# Recognition of a Polymerase Nucleotidyl Transferase Domain by a Helical Minibinder

The target is a polymerase nucleotidyl transferase domain-containing protein from Verrucomicrobiota, and the sequence shown may be just one domain of it.

Target sequence: MPIPALDEHGLLPAGVHDCTLEEVRLRFGRFQGSDVRGRLFARLAELLSELMRSELVASVVVDGSFVTAKPSPNDVDLLIVLKADHDWTADLGAFDYGLVSSTRMRRRFGFDVLVAEDGSRLYQRFVKFFSGNRENPTAAKGVLRIRL

Starting binder, 87 residues: SMDEIIKRAKEVLSVLEEADKKNPSKNVKYAINPSKYEIDALEFYKRKGADAKEIVEDIKELIDNLFKKSPEIKKKYRDKLIELINQ

Predicted complex (target, then binder):
């Protein structure tokens, strides 16, 4: 499903918009006059490749200034959505832990990360938080979701 | 304050992780592994500078969920942590 057009404020319209990584590349991966978006997209693509290999993750919700009209975005904010049958009693290996650790994600990729199980109340609250507009609190904005 | 909540939650987590290293336990893992992400979420909210009013219900839910899945372990290590702080 294509990513909807940005609104008059340069934000996605309200809702969680399912998309592909290629659609993200086409819409947000390159703006004229700056390499910033190309570098952020390359890091996002690397991360998604690793998340697919881990097999822990059902989807990724993408927010932050990257998914706006901002010419030089500062950040990519992510919600890592774990599969609903995640085994909380299992020890994670170093690779898998590195993909769900907020500190390691910030160090490796420069991304801020939240983690929640698919279908959980915390998932719903985090999506609501991402959908909030800090500069205009009465208006909701949209976010992207990439299913893995 | 948010700083005090985060600091205390990390102290409890550290005690439980040390206990699990010495005597691995599924119950301890079930208490600590979800709580790692909940603590990360509190730090995320703090970093984003969110007004506490806007996220009060999210903070309450995160605090309520900390170590919830093993209430016996939560209670035990909470009391021990208070004892260590009072030394």
């Amino acid at each position: 499903m294509p990513i909807p057009a940005l609104d008059e404020h340069g934000l996605l319209p309200a809702g969680v918009h399912d998309c592909t990584l290629e659609e993200v590349r086409l819409r947000f991966g390159r703006f004229q006059g700056s390499d910033v978006r190309g570098r952020l997209f390359a890091r996002l693509a690397e991360l998604l490749s690793e998340l697919m290999r881990s097999e822990l993750v059902a989807s990724v919700v993408v927010d932050g200034s990257f998914v706006t009209a901002k010419p030089s975005p500062n950040d990519v904010d992510l919600l890592i959505v774990l599969k609903a049958d995640h085994d909380w009693t299992a020890d994670l290996g170093a690779f898998d832990y590195g993909l769900v650790s907020s500190t390691r994600m910030r160090r490796r990729f420069g991304f801020d990360v939240l983690v929640a199980e698919d279908g959980s109340r915390l998932y719903q609250r985090f999506v609501k938080f991402f959908s909030g507009n800090r500069e205009n609190p009465t208006a909701a904005k949209g976010v992207l979701r990439i299913r893995l | 304050s948010m700083d005090e909540i985060i600091k205390r939650a990390k102290e409890v987590l550290s005690v439980l992780e040390e206990a699990d290293k010495k005597n691995p336990s599924k119950n301890v893992k079930y208490a600590i592994n979800p709580s790692k992400y909940e603590i990360d979420a509190l730090e995320f909210y703090k970093r984003k500078g969110a007004d506490a009013k806007e996220i009060v219900e999210d903070i309450k839910e995160l605090i309520d969920n900390l170590f919830k899945k093993s209430p016996e372990i939560k209670k035990k290590y909470r009391d021990k942590l208070i004892e260590l702080i009072n030394q």

The target's site combines a loop bearing Trp88 and Thr89, a hydrophobic patch of Leu114, Phe126 and Phe129, an acidic cluster of Asp75, Asp77 and Asp112, and the basic Arg121 and Arg125. The binder approaches it with helices 2 and 3. All structures here are computer models, and all effects on binding are predicted by assessing their interfaces rather than measured.

Each variant is made from, and compared with, the best design so far, called the parent sequence. Edits always refer to the binder.

## 1. K48F

Lys48, on binder helix 2, forms salt bridges with the target's Asp75, Asp77 and Asp112 and rests against Phe129. With K48F, the variant underperforms in silico and is set aside. The new ring meets target Phe129 and Arg134, and its backbone hydrogen-bonds to Arg134, but these contacts probably cannot repay the loss of a positive charge beside clustered carboxylates.

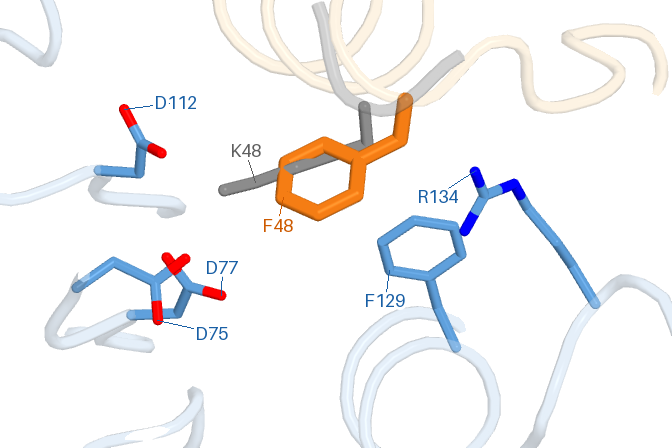
K48F near target Asp75, Asp77, Asp112, Phe129 and Arg134, with the old side chain gray, the new one orange and target residues blue. Each close-up shows one of several predicted models, with close polar atoms joined by dashes; the text counts only contacts that most of the models share.

## 2. S14K

Ser14, on binder helix 1, has no lasting contact with the target. S14K gives a better predicted binder, which becomes the parent sequence. The lysine also stays clear of the target. Elsewhere, binder Glu54 pairs with target Arg125, while binder Lys29 loses its salt bridge to Asp91. Both changes also accompany K48F, so they do not explain the gain.

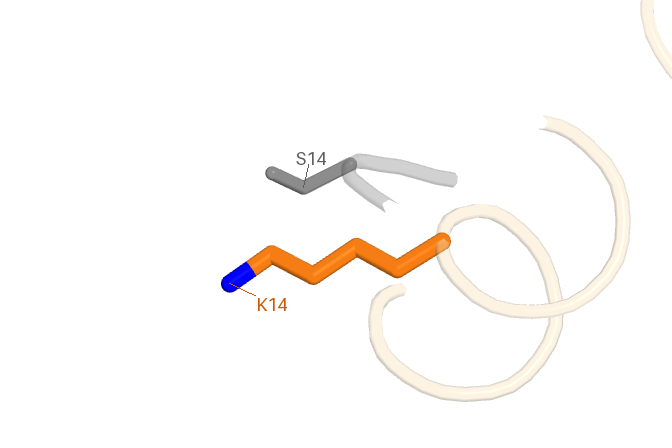
S14K, with no target residue near enough to draw.

## 3. N33E and F44L

On binder helix 2, Asn33 hydrogen-bonds to the backbone of target Trp88, and Phe44 lies against Asp77, Asp112, Leu114, Phe129 and Phe130. Together, N33E and F44L underperform badly in silico and are dropped. The binder repositions, with Glu33 touching target Tyr97 and Leu44 keeping only Asp112 and Leu114. Glutamate lacks asparagine's hydrogen-bond donor and leucine is smaller than phenylalanine, but this variant cannot separate their effects.

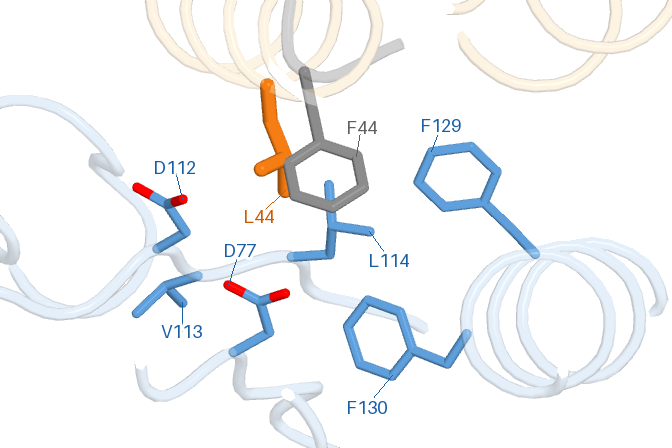
F44L among target Asp77, Asp112, Val113, Leu114, Phe129 and Phe130.

## 4. K48I

In the parent sequence, Lys48 pairs with target Asp75 and Asp77, touches Phe129 and makes a backbone hydrogen bond to Arg134. K48I yields a far poorer predicted binder and is not kept. Modelling finds no reliable placement for it, so new contacts cannot be described. As with phenylalanine, removing the charge that faces the aspartates is the likely cause.

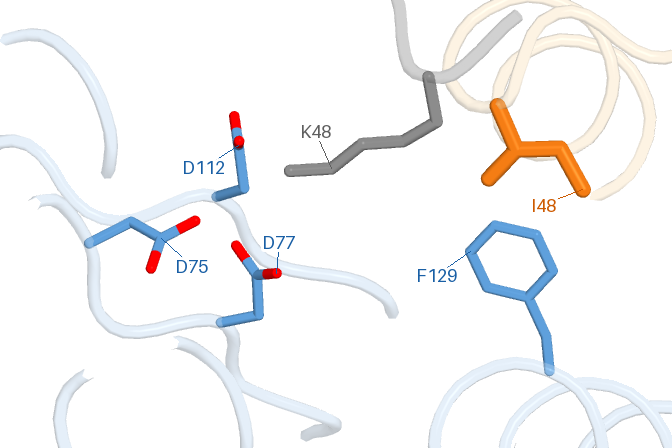
K48I, overlaid on the parent's pose, near target Asp75, Asp77, Asp112 and Phe129.

## 5. Y30F and A41L

Y30F and A41L both fall on binder helix 2, where Tyr30 leans on target Trp88 and Thr89 and Ala41 on Phe126. The pair underperforms by a wide margin in silico and is discarded. Phe30 has no stable partner, Leu41 still meets Phe126, and the binder moves, losing contacts along the Trp88 loop. The larger leucine may push the helix away, or the tyrosine hydroxyl may be missed.

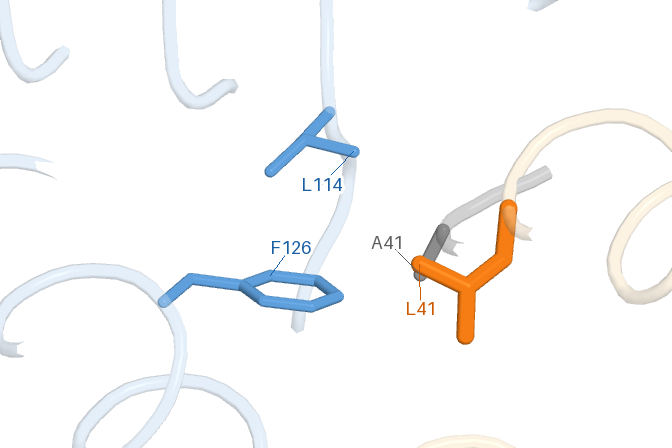
A41L beside target Leu114 and Phe126.

## 6. G49L and E61I

Binder Gly49, in the loop after helix 2, only grazes target Arg134, while Glu61 on helix 3 forms a salt bridge with Arg121. Combining G49L and E61I makes a much poorer predicted binder, and the parent sequence stands. No dependable bound arrangement emerges. Leucine may strain a turn that suits glycine, and isoleucine cannot pair with arginine, so either edit could be responsible.

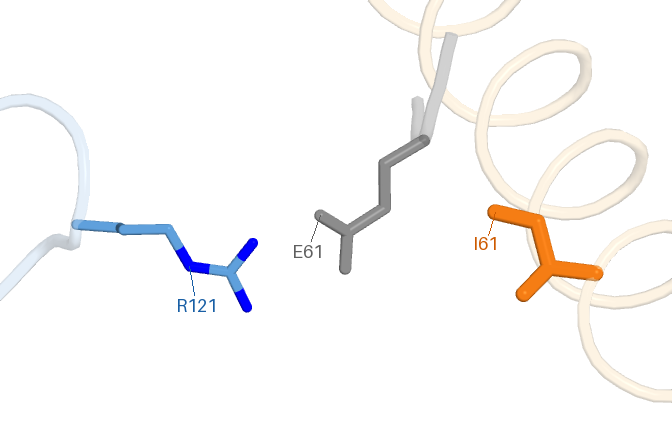
E61I, overlaid on the parent's pose, near target Arg121.

## 7. F44L

F44L now appears alone, replacing the binder ring that touches target Asp77, Asp112, Leu114, Phe129 and Phe130. The variant performs about equally in silico and is not adopted. Leucine retains Asp112, Leu114 and Phe129, apparently enough to serve this hydrophobic patch. The loss in variant 3 therefore points to N33E, alone or in combination.

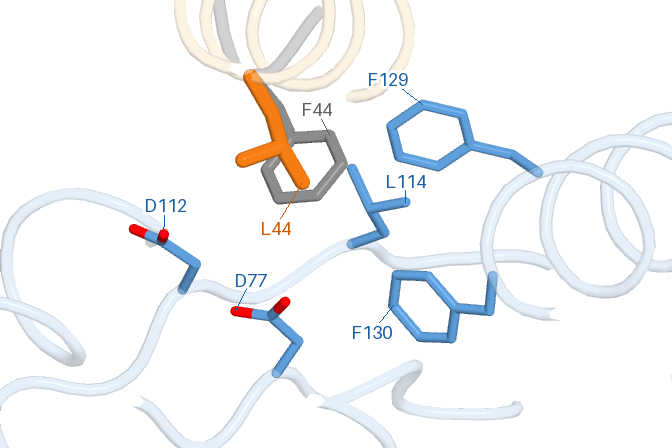
F44L among target Asp77, Asp112, Leu114, Phe129 and Phe130.

## 8. Y30D and Y37W

On binder helix 2, Tyr30 contacts target Trp88 and Thr89, and Tyr37 contacts Trp88, Val100 and Val115. With Y30D and Y37W, predicted binding is essentially unchanged, and the parent sequence stays. Trp37 additionally reaches target Leu82, Leu92 and Tyr97, but Asp30 keeps only Thr89, and binder Asn33 loses its hydrogen bond to Trp88. Broader hydrophobic burial may offset a looser hold on the loop.

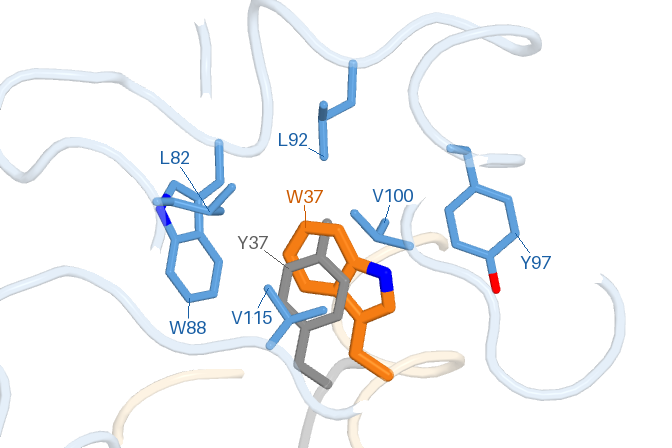
Y37W among target Leu82, Trp88, Leu92, Tyr97, Val100 and Val115.

## 9. E17K and N65V

Neither Glu17 on binder helix 1 nor Asn65 on helix 3 touches the target consistently. With E17K and N65V, the variant strongly outperforms in silico and becomes the parent sequence. Lys17 remains off the interface, whereas Val65 settles against target Trp88 and Leu122. Binder Asn33 now hydrogen-bonds to the backbone of target Thr89 and Ala90. A nonpolar valine plausibly suits its hydrophobic neighbors better than an amide does, though neither edit is tested alone.

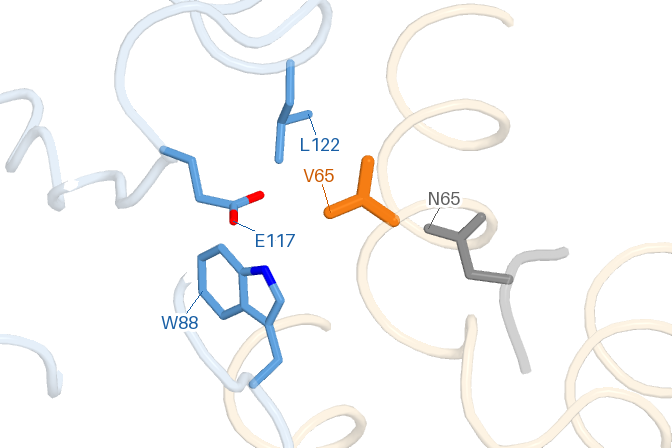
N65V near target Trp88, Glu117 and Leu122, with the earlier binder overlaid on the new pose.

## 10. D58T

Asp58, on binder helix 3, lies against target Arg125 and forms a salt bridge with it. D58T produces a far poorer predicted binder and is left behind. Threonine merely brushes Arg125 and Phe126, the binder changes position, and its Asn33 loses the hydrogen bonds to Thr89 and Ala90. The charge pair seems to help seat the whole binder.

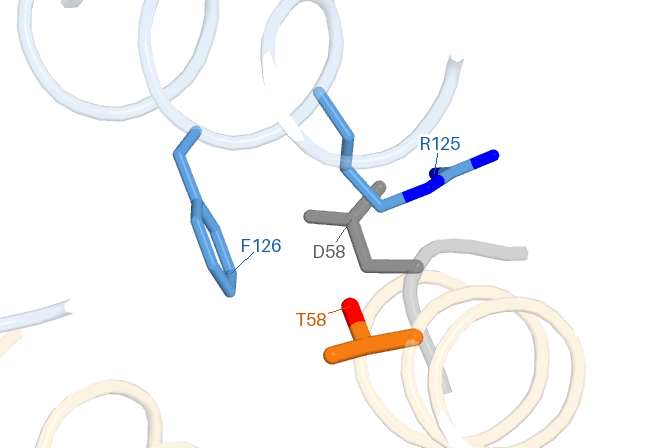
D58T near target Arg125 and Phe126.

## 11. P34K

P34K replaces a proline on binder helix 2 that rests on target Trp88 and Thr89. This variant underperforms in silico, so the parent sequence is retained. Lysine keeps Trp88 and gains a salt bridge to target Glu117, but binder Asn33 trades its hydrogen bonds with Thr89 and Asp91 for one with Trp88. The compact proline may position its neighbor better than a flexible chain can.

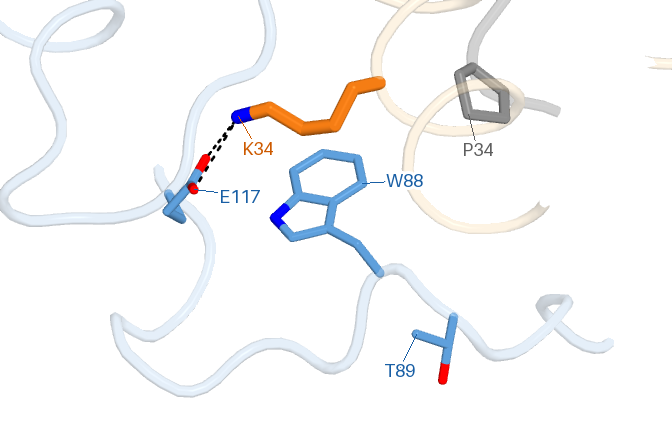
P34K near target Trp88, Thr89 and Glu117.

## 12. N27E

Asn27 sits early in binder helix 2 without a regular target partner. After N27E, the variant is a comparable predicted binder and is not carried forward. Glutamate finds no partner either, which probably explains why the added charge matters so little.

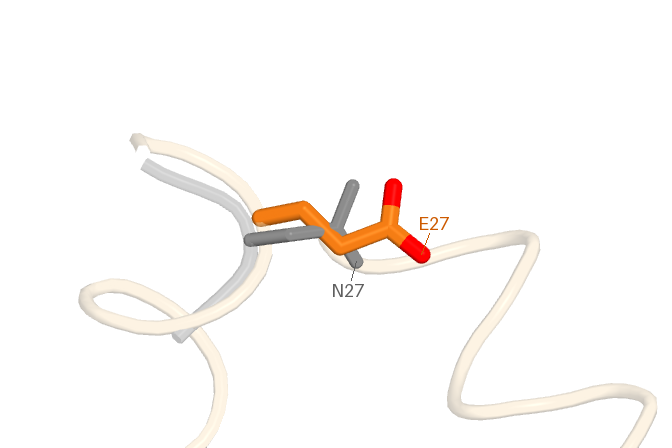
N27E, with no target residue within drawing range.

## 13. R8E and E61D

Arg8 on binder helix 1 lies off the interface, while Glu61 touches target Arg121, Leu122 and Arg125 and pairs with Arg121. Introducing R8E and E61D leaves in silico performance about level, and the parent sequence remains. Glu8 makes no stable contact. Asp61 loses Leu122 but forms salt bridges with Arg121 and Arg125, suggesting that a shorter acid can serve here.

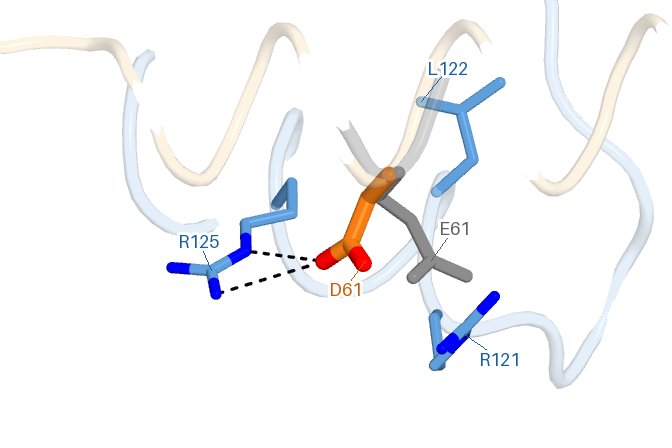
E61D near target Arg121, Leu122 and Arg125.

## 14. V56Y and D58T

V56Y and D58T alter binder helix 3, where Val56 has no persistent target contact and Asp58 pairs with target Arg125. The result is a much poorer predicted binder, and neither edit is kept. Tyr56 gains no partner, and Thr58 only skims target Arg121, Leu122 and Arg125. D58T alone causes a large loss, so the missing salt bridge is probably explanation enough.

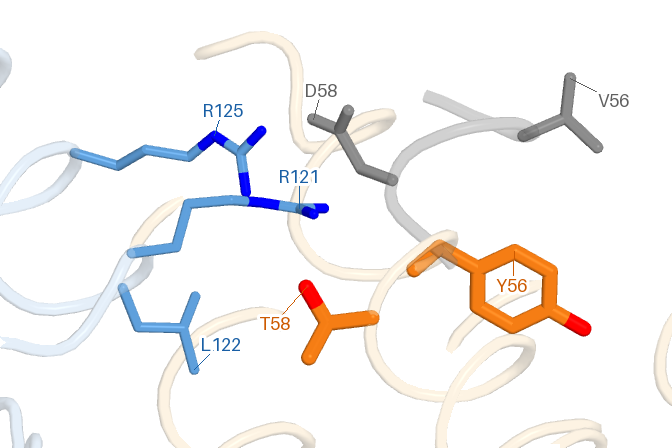
D58T and V56Y near target Arg121, Leu122 and Arg125, with the earlier binder overlaid on the new pose.

## 15. K48I

K48I returns in the current parent sequence, whose Lys48 bridges to target Asp75, Asp77 and Asp112 and touches Phe129. It again underperforms heavily in silico and is rejected. Isoleucine keeps Phe129 and makes a backbone hydrogen bond to Arg134, but the salt bridges vanish and the binder is displaced. The improvements elsewhere apparently cannot replace this charge.

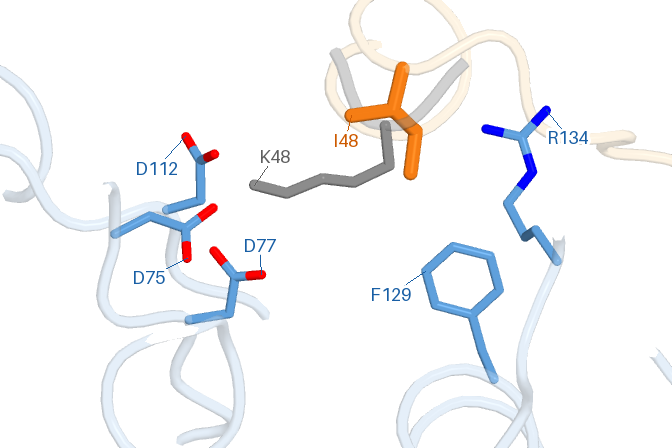
K48I near target Asp75, Asp77, Asp112, Phe129 and Arg134.

## 16. Y30K and E61D

Binder Tyr30 now touches only target Thr89, while Glu61 contacts Arg121, Leu122 and Arg125. Y30K with E61D makes a far poorer predicted binder, leaving the parent sequence in place. Lys30 still meets Thr89 and Asp61 pairs with Arg121, but binder Asn33 loses its hydrogen bonds to Thr89 and Asp91. Since E61D is tolerated alongside R8E, suspicion falls on Y30K or the combination.

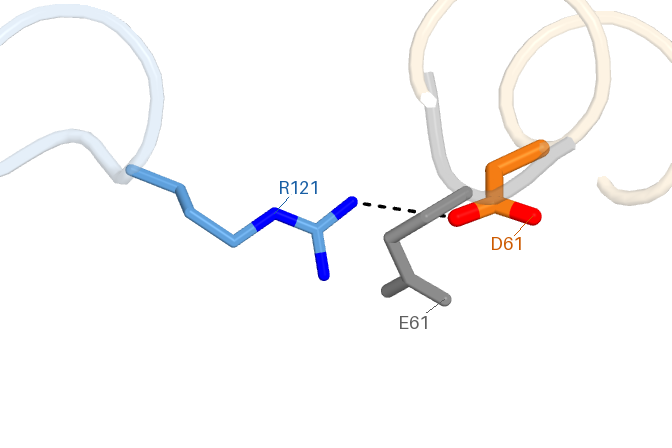
E61D near target Arg121, with the earlier binder overlaid on the new pose.

## 17. D58T and E61D

D58T and E61D change the acids on binder helix 3 that pair with target Arg125 and Arg121, respectively. In silico, the variant underperforms severely and goes no further. Asp61 bridges to both arginines, yet Thr58 hardly reaches Arg125, and binder Asn33 again releases Thr89 and Ala90. An acid one helical turn away seems unable to stand in for Asp58.

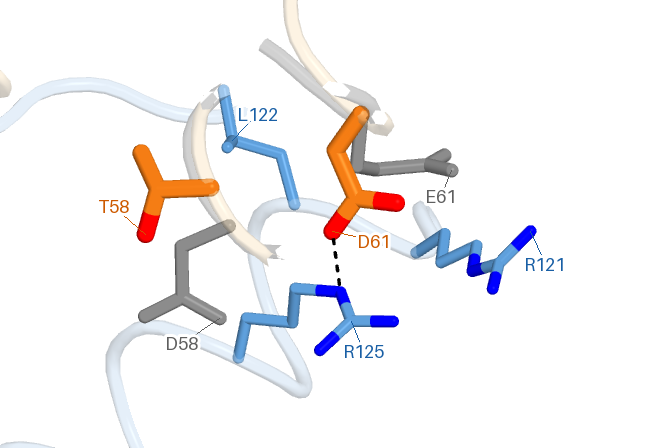
E61D and D58T near target Arg121, Leu122 and Arg125.

## 18. D40M

Asp40, on binder helix 2, touches target Ser102 and hydrogen-bonds to its backbone. D40M gives a much poorer predicted binder and is not retained. Methionine spreads over target Val100, Ser102, Val113 and Val115, but the hydrogen bond disappears and the binder shifts. A short polar anchor appears more useful here than added hydrophobic surface.

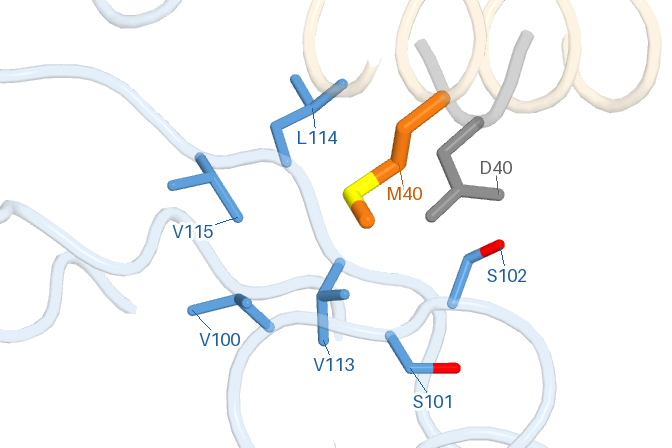
D40M among target Val100, Ser101, Ser102, Val113, Leu114 and Val115.

## The final design

Variant 9, carrying S14K, E17K and N65V, is the best design overall. It is a far better predicted binder than the start, and its interface is modelled with confidence.

Final sequence: SMDEIIKRAKEVLKVLKEADKKNPSKNVKYAINPSKYEIDALEFYKRKGADAKEIVEDIKELIDVLFKKSPEIKKKYRDKLIELINQ

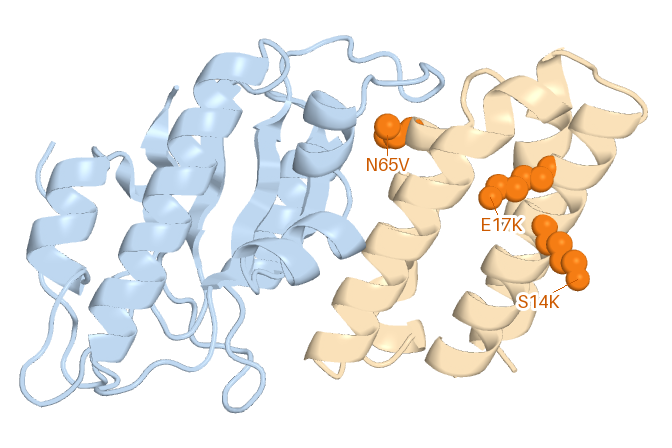
The final complex, with the target pale blue, the binder pale orange and side chains that differ from the start as orange spheres.

## What this target wants from a binder

The predictions most clearly favor complementary charges: lysine at binder position 48, facing target Asp75, Asp77 and Asp112, and aspartate at 58, facing Arg125. Position 61 appears to accept either acid opposite Arg121.

They also favor short polar side chains that hydrogen-bond to the target's backbone, with binder Asp40 at Ser102 and Asn33 at Thr89 and Ala90. Proline at 34 is preferred to lysine, and tyrosine is the safest choice at 30.

For hydrophobic contact, the models accept phenylalanine or leucine at binder position 44, against target Leu114 and Phe129, and an aromatic ring at 37, beside Trp88 and Val100. They favor Val65 against Trp88 and Leu122, although its benefit cannot be separated from that of Lys17. Lys14 helps for reasons the contacts do not reveal.

The predictions argue against trading salt bridges or backbone hydrogen bonds for hydrophobic bulk, and they suggest caution in enlarging binder Ala41 or Gly49. A new contact tends to bring no predicted gain when it disturbs the binder's hold on the target's Trp88 loop.